Biochemist: The target is a DUF2577 domain-containing protein: MAGEQLIKMLTERGGSDSEYSDVIYGRVISISPLKVQISNSMIIDDNFIVLGKHIGSFSMSGSLTTTEEKKGKDGEKPKTEKTTKPATFTFDNSLKVGDRVTMIRADGGQQFYLFEREGG

The starting antibody Fv, with heavy (HC) and light (LC) chains each numbered sequentially, is: VH: EVQLVQSGAEVKKPGESLKISCKGSGYTTDNPITGWVRQMPGKGLEWMGMIHINLGLIRYSPSFQGQVTISADKSITTAYLQWSSLKASDTAMYYCARYVATEDAFWFDPWGQGTLVTVSS VL: DIVMTQTPLSSPVTLGQPASISCRSSQSLLSDLGNNKLSWLQQRPGQPPRLLIYKGSTRASGVPDRFSGSGAGTDFTLKISRVEAEDVGVYYCMQTFKSPYTFGGGTKVEIK

Backbone model:
């Protein structure tokens, strides 16, 4: 468990300047409301966590390029065509109970930024 | 058993600064989280925000963001509530309370005895 | 913000008779762990708030069994089975489901 490492990093911050970064690992134990367990004795809830933009349900705009091989007529080689068209991709990267998560202390030092999940 | 002891009553004039304290004792974990609650004279309770004393993490109620500063001294397990410039409307009783944040429970217990702040000309 | 609506505003009760206080939230207070994040607090005259009930129905240590909490989701009830003189005060429900945490408006229990 990363809880002991996190606690060591955070307690050492009391004597360190603000330039160091705290990388924190935890496990989601509740979604509504959000709670993340960092150690056996330390649970942080949504009061202290800001979710990154790619946690949850989101969409991204892009383009999809497909390549098709056209059949040639008798005696002709197949031809390759590319087609590019706009597309919207919808992702569900929502948190689930049991997920491992990675957080860092946000600028200003008052909250953790949760930006990555290792879910199933 | 966890106990919270608050600093004594304050009488102040508008424009003065003030810092009141809430000292905790009897924690058996490294998870001391202290909330602040205002009770205006004759009124109900208002949650102002809370602080994780050991991590320095703070959450403000939007109604109090920018109006007060919540801080802590980890070495003495003490949370603070402070104003840079008091207003007459800051006259109230201020309570601290321990936020219990376990995997299956979250509530406020115990509560401090309260600090009466009176701001008048 | 979760709005907590508490009724009645005042509950004058004959000594030894029951009292019942209702609290309704604007959204469900049930967590993924199956706990209702609703507390009941007692504030006796001139005293700080005191926790009576947490998780909707669990009595805090040292709270007499004449106090009981029930309900789930959005509707909760605090009952005092036989009101005693020391039960005079204002009772608040409080949600700790979602920040900012919010309180009901309070119910004054008094002996008539």

All structures and effects on binding here are computed predictions, not laboratory measurements.

What does HC T102E do?

Structural biologist: It ranks lower than the start. It adds negative charge to CDR-H3, but neither design is placed reliably on the target, so contacts cannot explain the result.

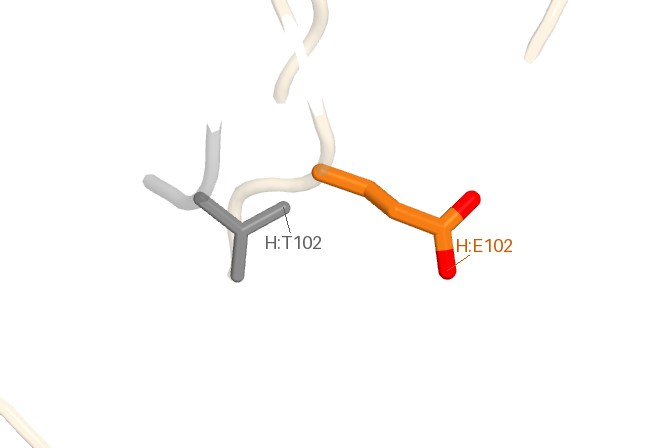
HC T102E, old binder overlaid on the new pose, with the old side chain gray, the new orange, and no target residue (otherwise blue) near enough to draw. These views use one predicted model apiece and draw its polar contacts as dashes; a bond that most other predictions lack is treated as absent in the text.

Biochemist: And HC Y99K, in the same loop?

Structural biologist: Predicted affinity decreases. A flexible cation replaces an aromatic ring, and the binding geometry remains uncertain.

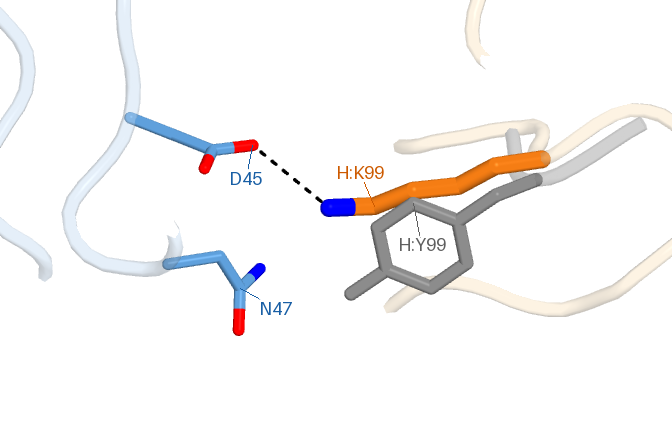
HC Y99K with target Asp45 and Asn47, old binder overlaid on the new pose.

Biochemist: What about HC F106Y?

Structural biologist: The ranking hardly moves. The tyrosine only grazes target Pro33, Lys35, Asp45 and Asp46, so its hydroxyl apparently adds little. The phenylalanine stays.

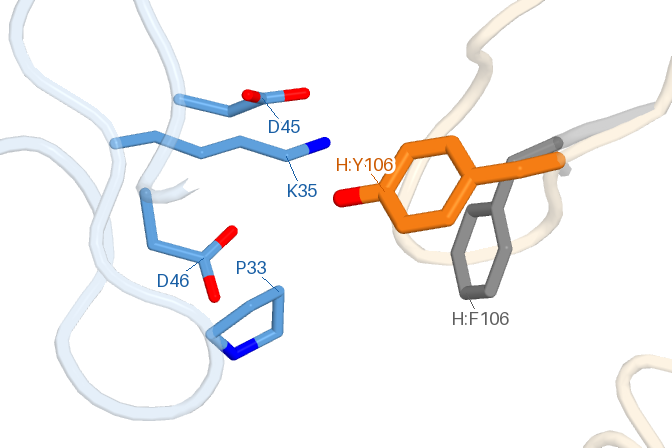
HC F106Y with target Pro33, Lys35, Asp45 and Asp46, old binder overlaid on the new pose.

Biochemist: How does HC D30T fare in CDR-H1?

Structural biologist: It is a predicted loss. Threonine removes a negative charge, but there are no dependable contacts to interpret.

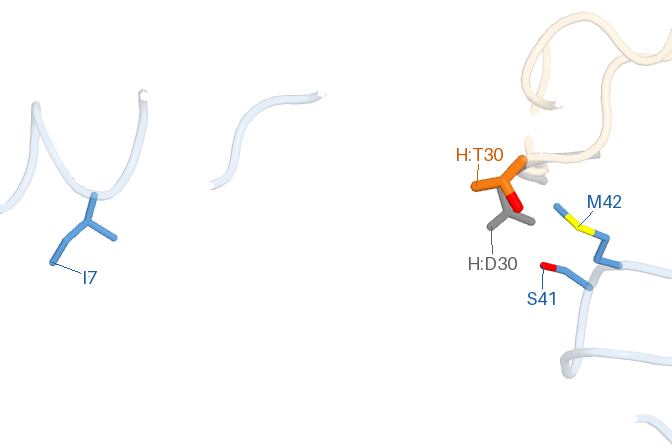
HC D30T with target Ile7, Ser41 and Met42.

Biochemist: And HC L57Y in CDR-H2?

Structural biologist: That is computed to be unfavorable. The ring may fit less well than leucine, though the placement is too uncertain to tell.

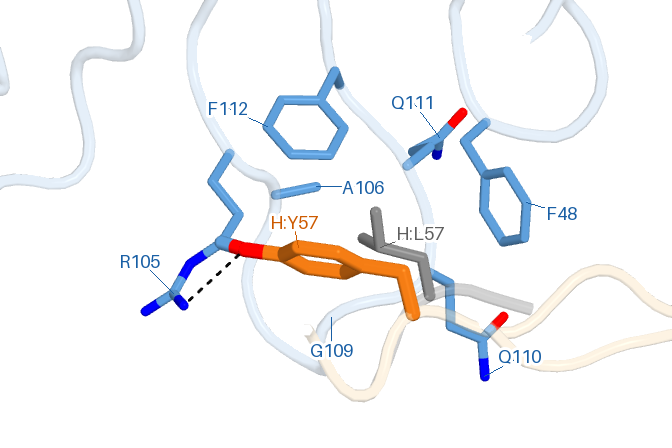
HC L57Y with target residues including Phe48, Arg105 and Phe112.

Biochemist: What about HC L57Q + LC L33M?

Structural biologist: This candidate also ranks lower, again without a trustworthy pose. Both replacements of HC Leu57 are more polar, hinting that leucine suits the site, but the CDR-L1 methionine could be responsible here. The start remains the best design so far.

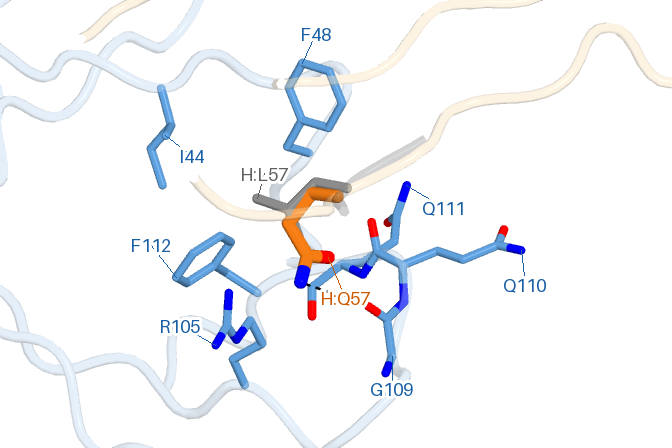
HC L57Q with target residues including Ile44, Phe48 and Arg105.

Biochemist: What happens with HC A101V + LC L30H?

Structural biologist: Predicted affinity increases greatly, and the complex now has a credible pose. HC Val101 in CDR-H3 rests against target Lys35 and Ile43, where its extra methyl groups plausibly cover nonpolar surface. LC His30 makes no persistent target contact, though it might shape CDR-L1. Neither mutation can take the credit alone, and both carry forward.

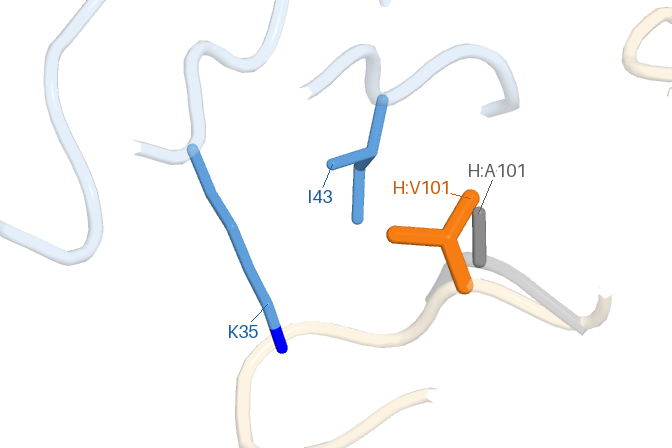
HC A101V with target Lys35 and Ile43.

Biochemist: On that background, what does LC K37Y do?

Structural biologist: It is predicted to bind more tightly. The CDR-L1 lysine sits near target Lys35, positive against positive. Tyrosine instead hydrogen-bonds to Lys35 and packs against it and target Pro33, probably turning repulsion into attraction.

Elsewhere, HC Phe106 gains contact with target Asp45, and LC Asp32 with target Ser30. HC Asp30 leaves target Met42, and the HC Ala105 backbone loses its bond to target Lys35. This becomes the best design so far.

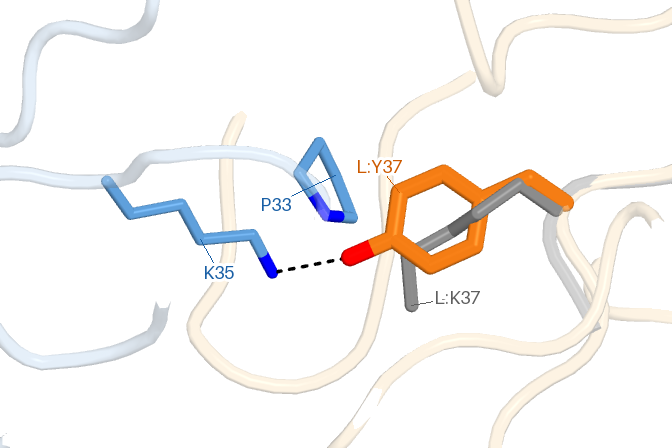
LC K37Y with target Pro33 and Lys35.

Biochemist: How about HC V101D + HC A105Y?

Structural biologist: The pair ranks lower. The aspartate forms a salt bridge with target Lys35, but gives up valine's packing against target Ile43 and approaches the like-charged target Asp45. The tyrosine, like alanine, only brushes Lys35. HC Asn31 also loses packing with target Met42, as do LC Asp32 and Leu33 with target Ser30. The aspartate may cost more than its salt bridge returns, but this candidate cannot separate the mutations.

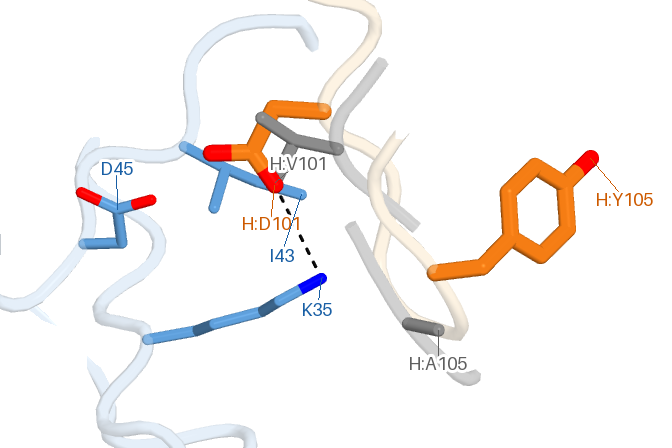
HC V101D + HC A105Y with target Lys35, Ile43 and Asp45.

Biochemist: And HC I58Y?

Structural biologist: It is predicted to bind more weakly. Both residues pack against target Gln110 and pair with it backbone to backbone. Tyrosine adds another hydrogen bond to Gln110, while HC Arg59 gains one to the target Asp46 backbone and LC Asp32 to target Ser30. These contacts do not explain the loss.

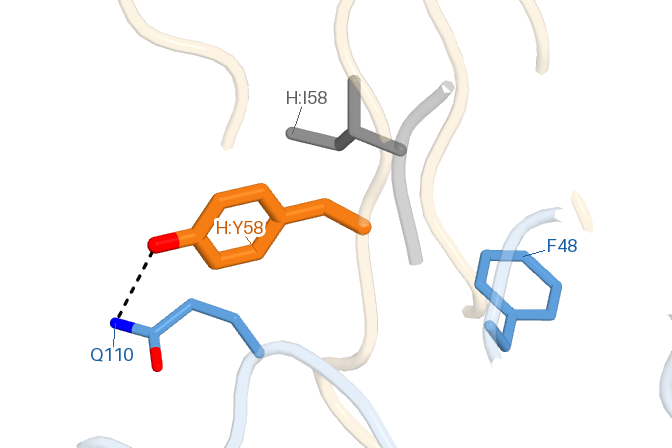
HC I58Y with target Phe48 and Gln110.

Biochemist: What about HC R59V, next door in CDR-H2?

Structural biologist: That is a large predicted loss. Valine still lies against target Asn47 and Phe48, as arginine does, but HC His52 loses its packing with Phe48. A branched, nonpolar side chain may suit the polar Asn47 poorly or unsettle its neighbors.

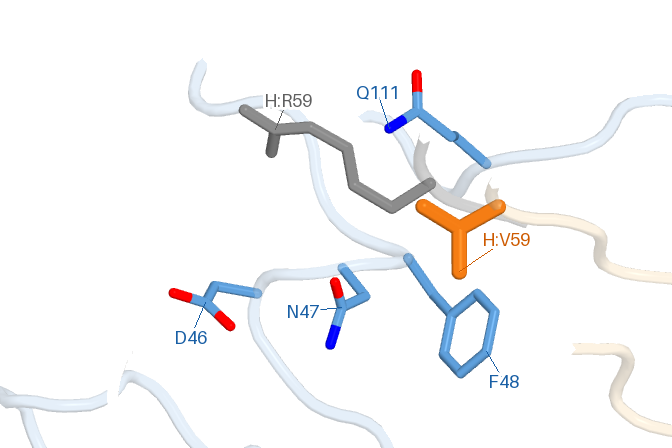
HC R59V with target Asp46, Asn47, Phe48 and Gln111.

Biochemist: Back in CDR-H3, how does HC F106S do?

Structural biologist: It ranks higher. Phenylalanine packs against target Pro33, Lys35 and Asp45, whereas serine scarcely reaches Lys35. However, HC Val101 regains packing with that lysine, and the HC Ala105 backbone bonds to it in place of the HC Glu103 backbone. LC Asp32 trades packing for a hydrogen bond at target Ser30, which LC Leu33 no longer leans on. Removing the ring may let the loops settle, which tyrosine would not allow. The serine is kept.

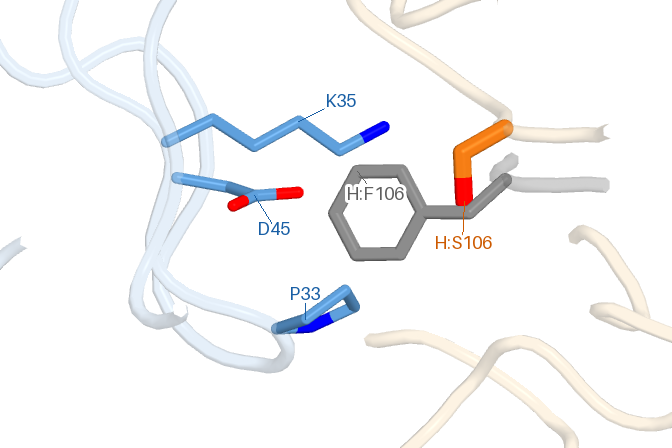
HC F106S with target Pro33, Lys35 and Asp45.

Biochemist: What comes of HC N54H + HC R59S?

Structural biologist: Predicted affinity is about unchanged. Neither residue at HC position 54 engages the target steadily. HC Ser59 keeps the packing against target Asn47 and Phe48 and hydrogen-bonds to Asn47's side chain and backbone, while HC Thr29 loses packing with target Ser41. Set beside valine, this suggests polarity matters more than length here, although the second mutation and changed background blur the comparison. The pair is not kept.

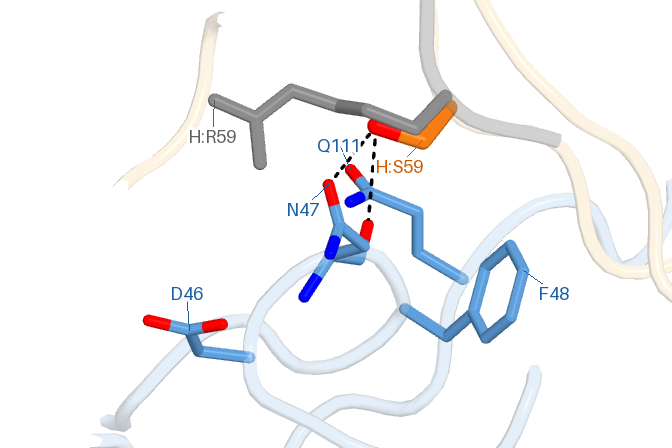
HC R59S with target Asp46, Asn47, Phe48 and Gln111.

Biochemist: And LC D32S?

Structural biologist: It ranks about level with the best design so far. The CDR-L1 aspartate hydrogen-bonds along target Ser30, Ile31 and Ser32. Serine retains only the packing and backbone bonds with target Ser32, so the rest seem dispensable. Aspartate stays.

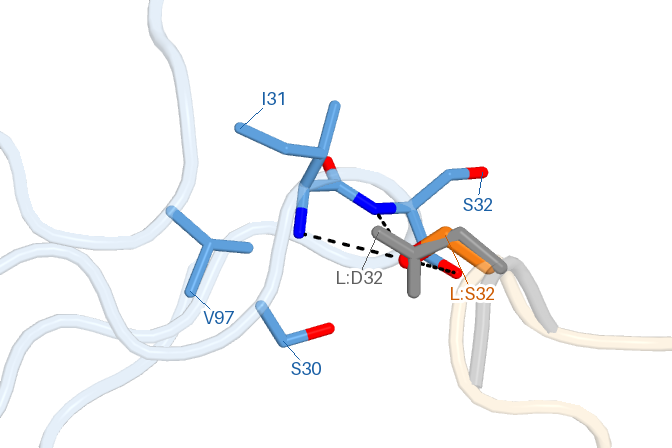
LC D32S with target Ser30, Ile31, Ser32 and Val97.

Biochemist: What does HC T29S do?

Structural biologist: It is computed to be neutral and is not adopted. Without threonine's methyl group, this CDR-H1 residue only skims target Ser41, so that packing probably contributes little.

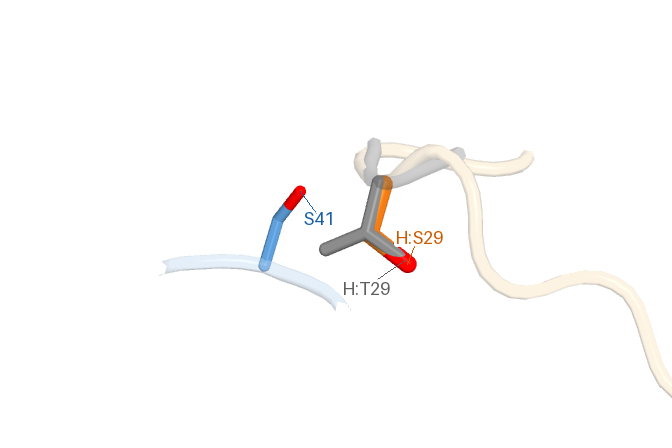
HC T29S with target Ser41.

Biochemist: And HC A105Y alone?

Structural biologist: There is no clear predicted gain or loss. Either residue bonds to target Lys35 through its backbone, which may explain the tolerance. HC Ser106 gains a hydrogen bond to that lysine, and HC Thr29 loses packing with target Ser41. This points to HC V101D as the likelier liability in the earlier pair, though the background differs. Alanine stays.

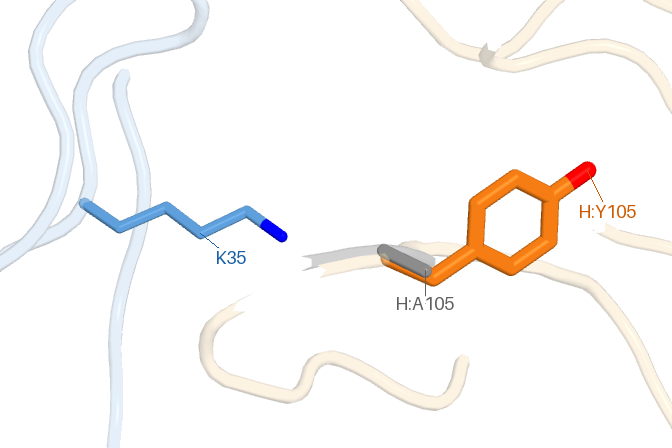
HC A105Y with target Lys35.

Biochemist: Which design is best overall?

Structural biologist: The one carrying HC A101V + HC F106S + LC L30H + LC K37Y. It ranks far higher than the start, and its interface is predicted with moderate confidence: VH: EVQLVQSGAEVKKPGESLKISCKGSGYTTDNPITGWVRQMPGKGLEWMGMIHINLGLIRYSPSFQGQVTISADKSITTAYLQWSSLKASDTAMYYCARYVVTEDASWFDPWGQGTLVTVSS VL: DIVMTQTPLSSPVTLGQPASISCRSSQSLHSDLGNNYLSWLQQRPGQPPRLLIYKGSTRASGVPDRFSGSGAGTDFTLKISRVEAEDVGVYYCMQTFKSPYTFGGGTKVEIK

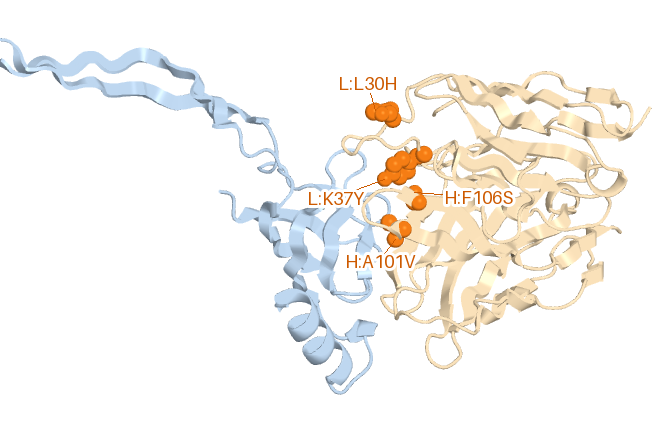
The whole final complex, target pale blue and binder pale orange, with side chains that differ from the start as orange spheres.

Biochemist: So what does this target want from a binder?

Structural biologist: The predictions favor uncharged partners around target Lys35: a compact hydrophobe at HC 101 that also reaches target Ile43, a hydrogen-bonding aromatic at LC 37, and a small residue at HC 106, with the CDR-H3 backbone supplying further bonds. Nearby, HC Tyr99 hydrogen-bonds to target Asp45.

Target Phe48 is modelled as another anchor, surrounded by HC Ile33, Met50, His52, Leu57 and Arg59. The rankings lean toward leucine at HC 57, isoleucine at HC 58 and a polar residue at HC 59. LC Ser99 and Tyr101 offer hydroxyls to target Asn47.

The predictions disfavor positive charge beside target Lys35, valine at HC 59, and added acids at HC 102 and probably HC 101. Extra hydrogen bonds alone do not ensure a predicted gain.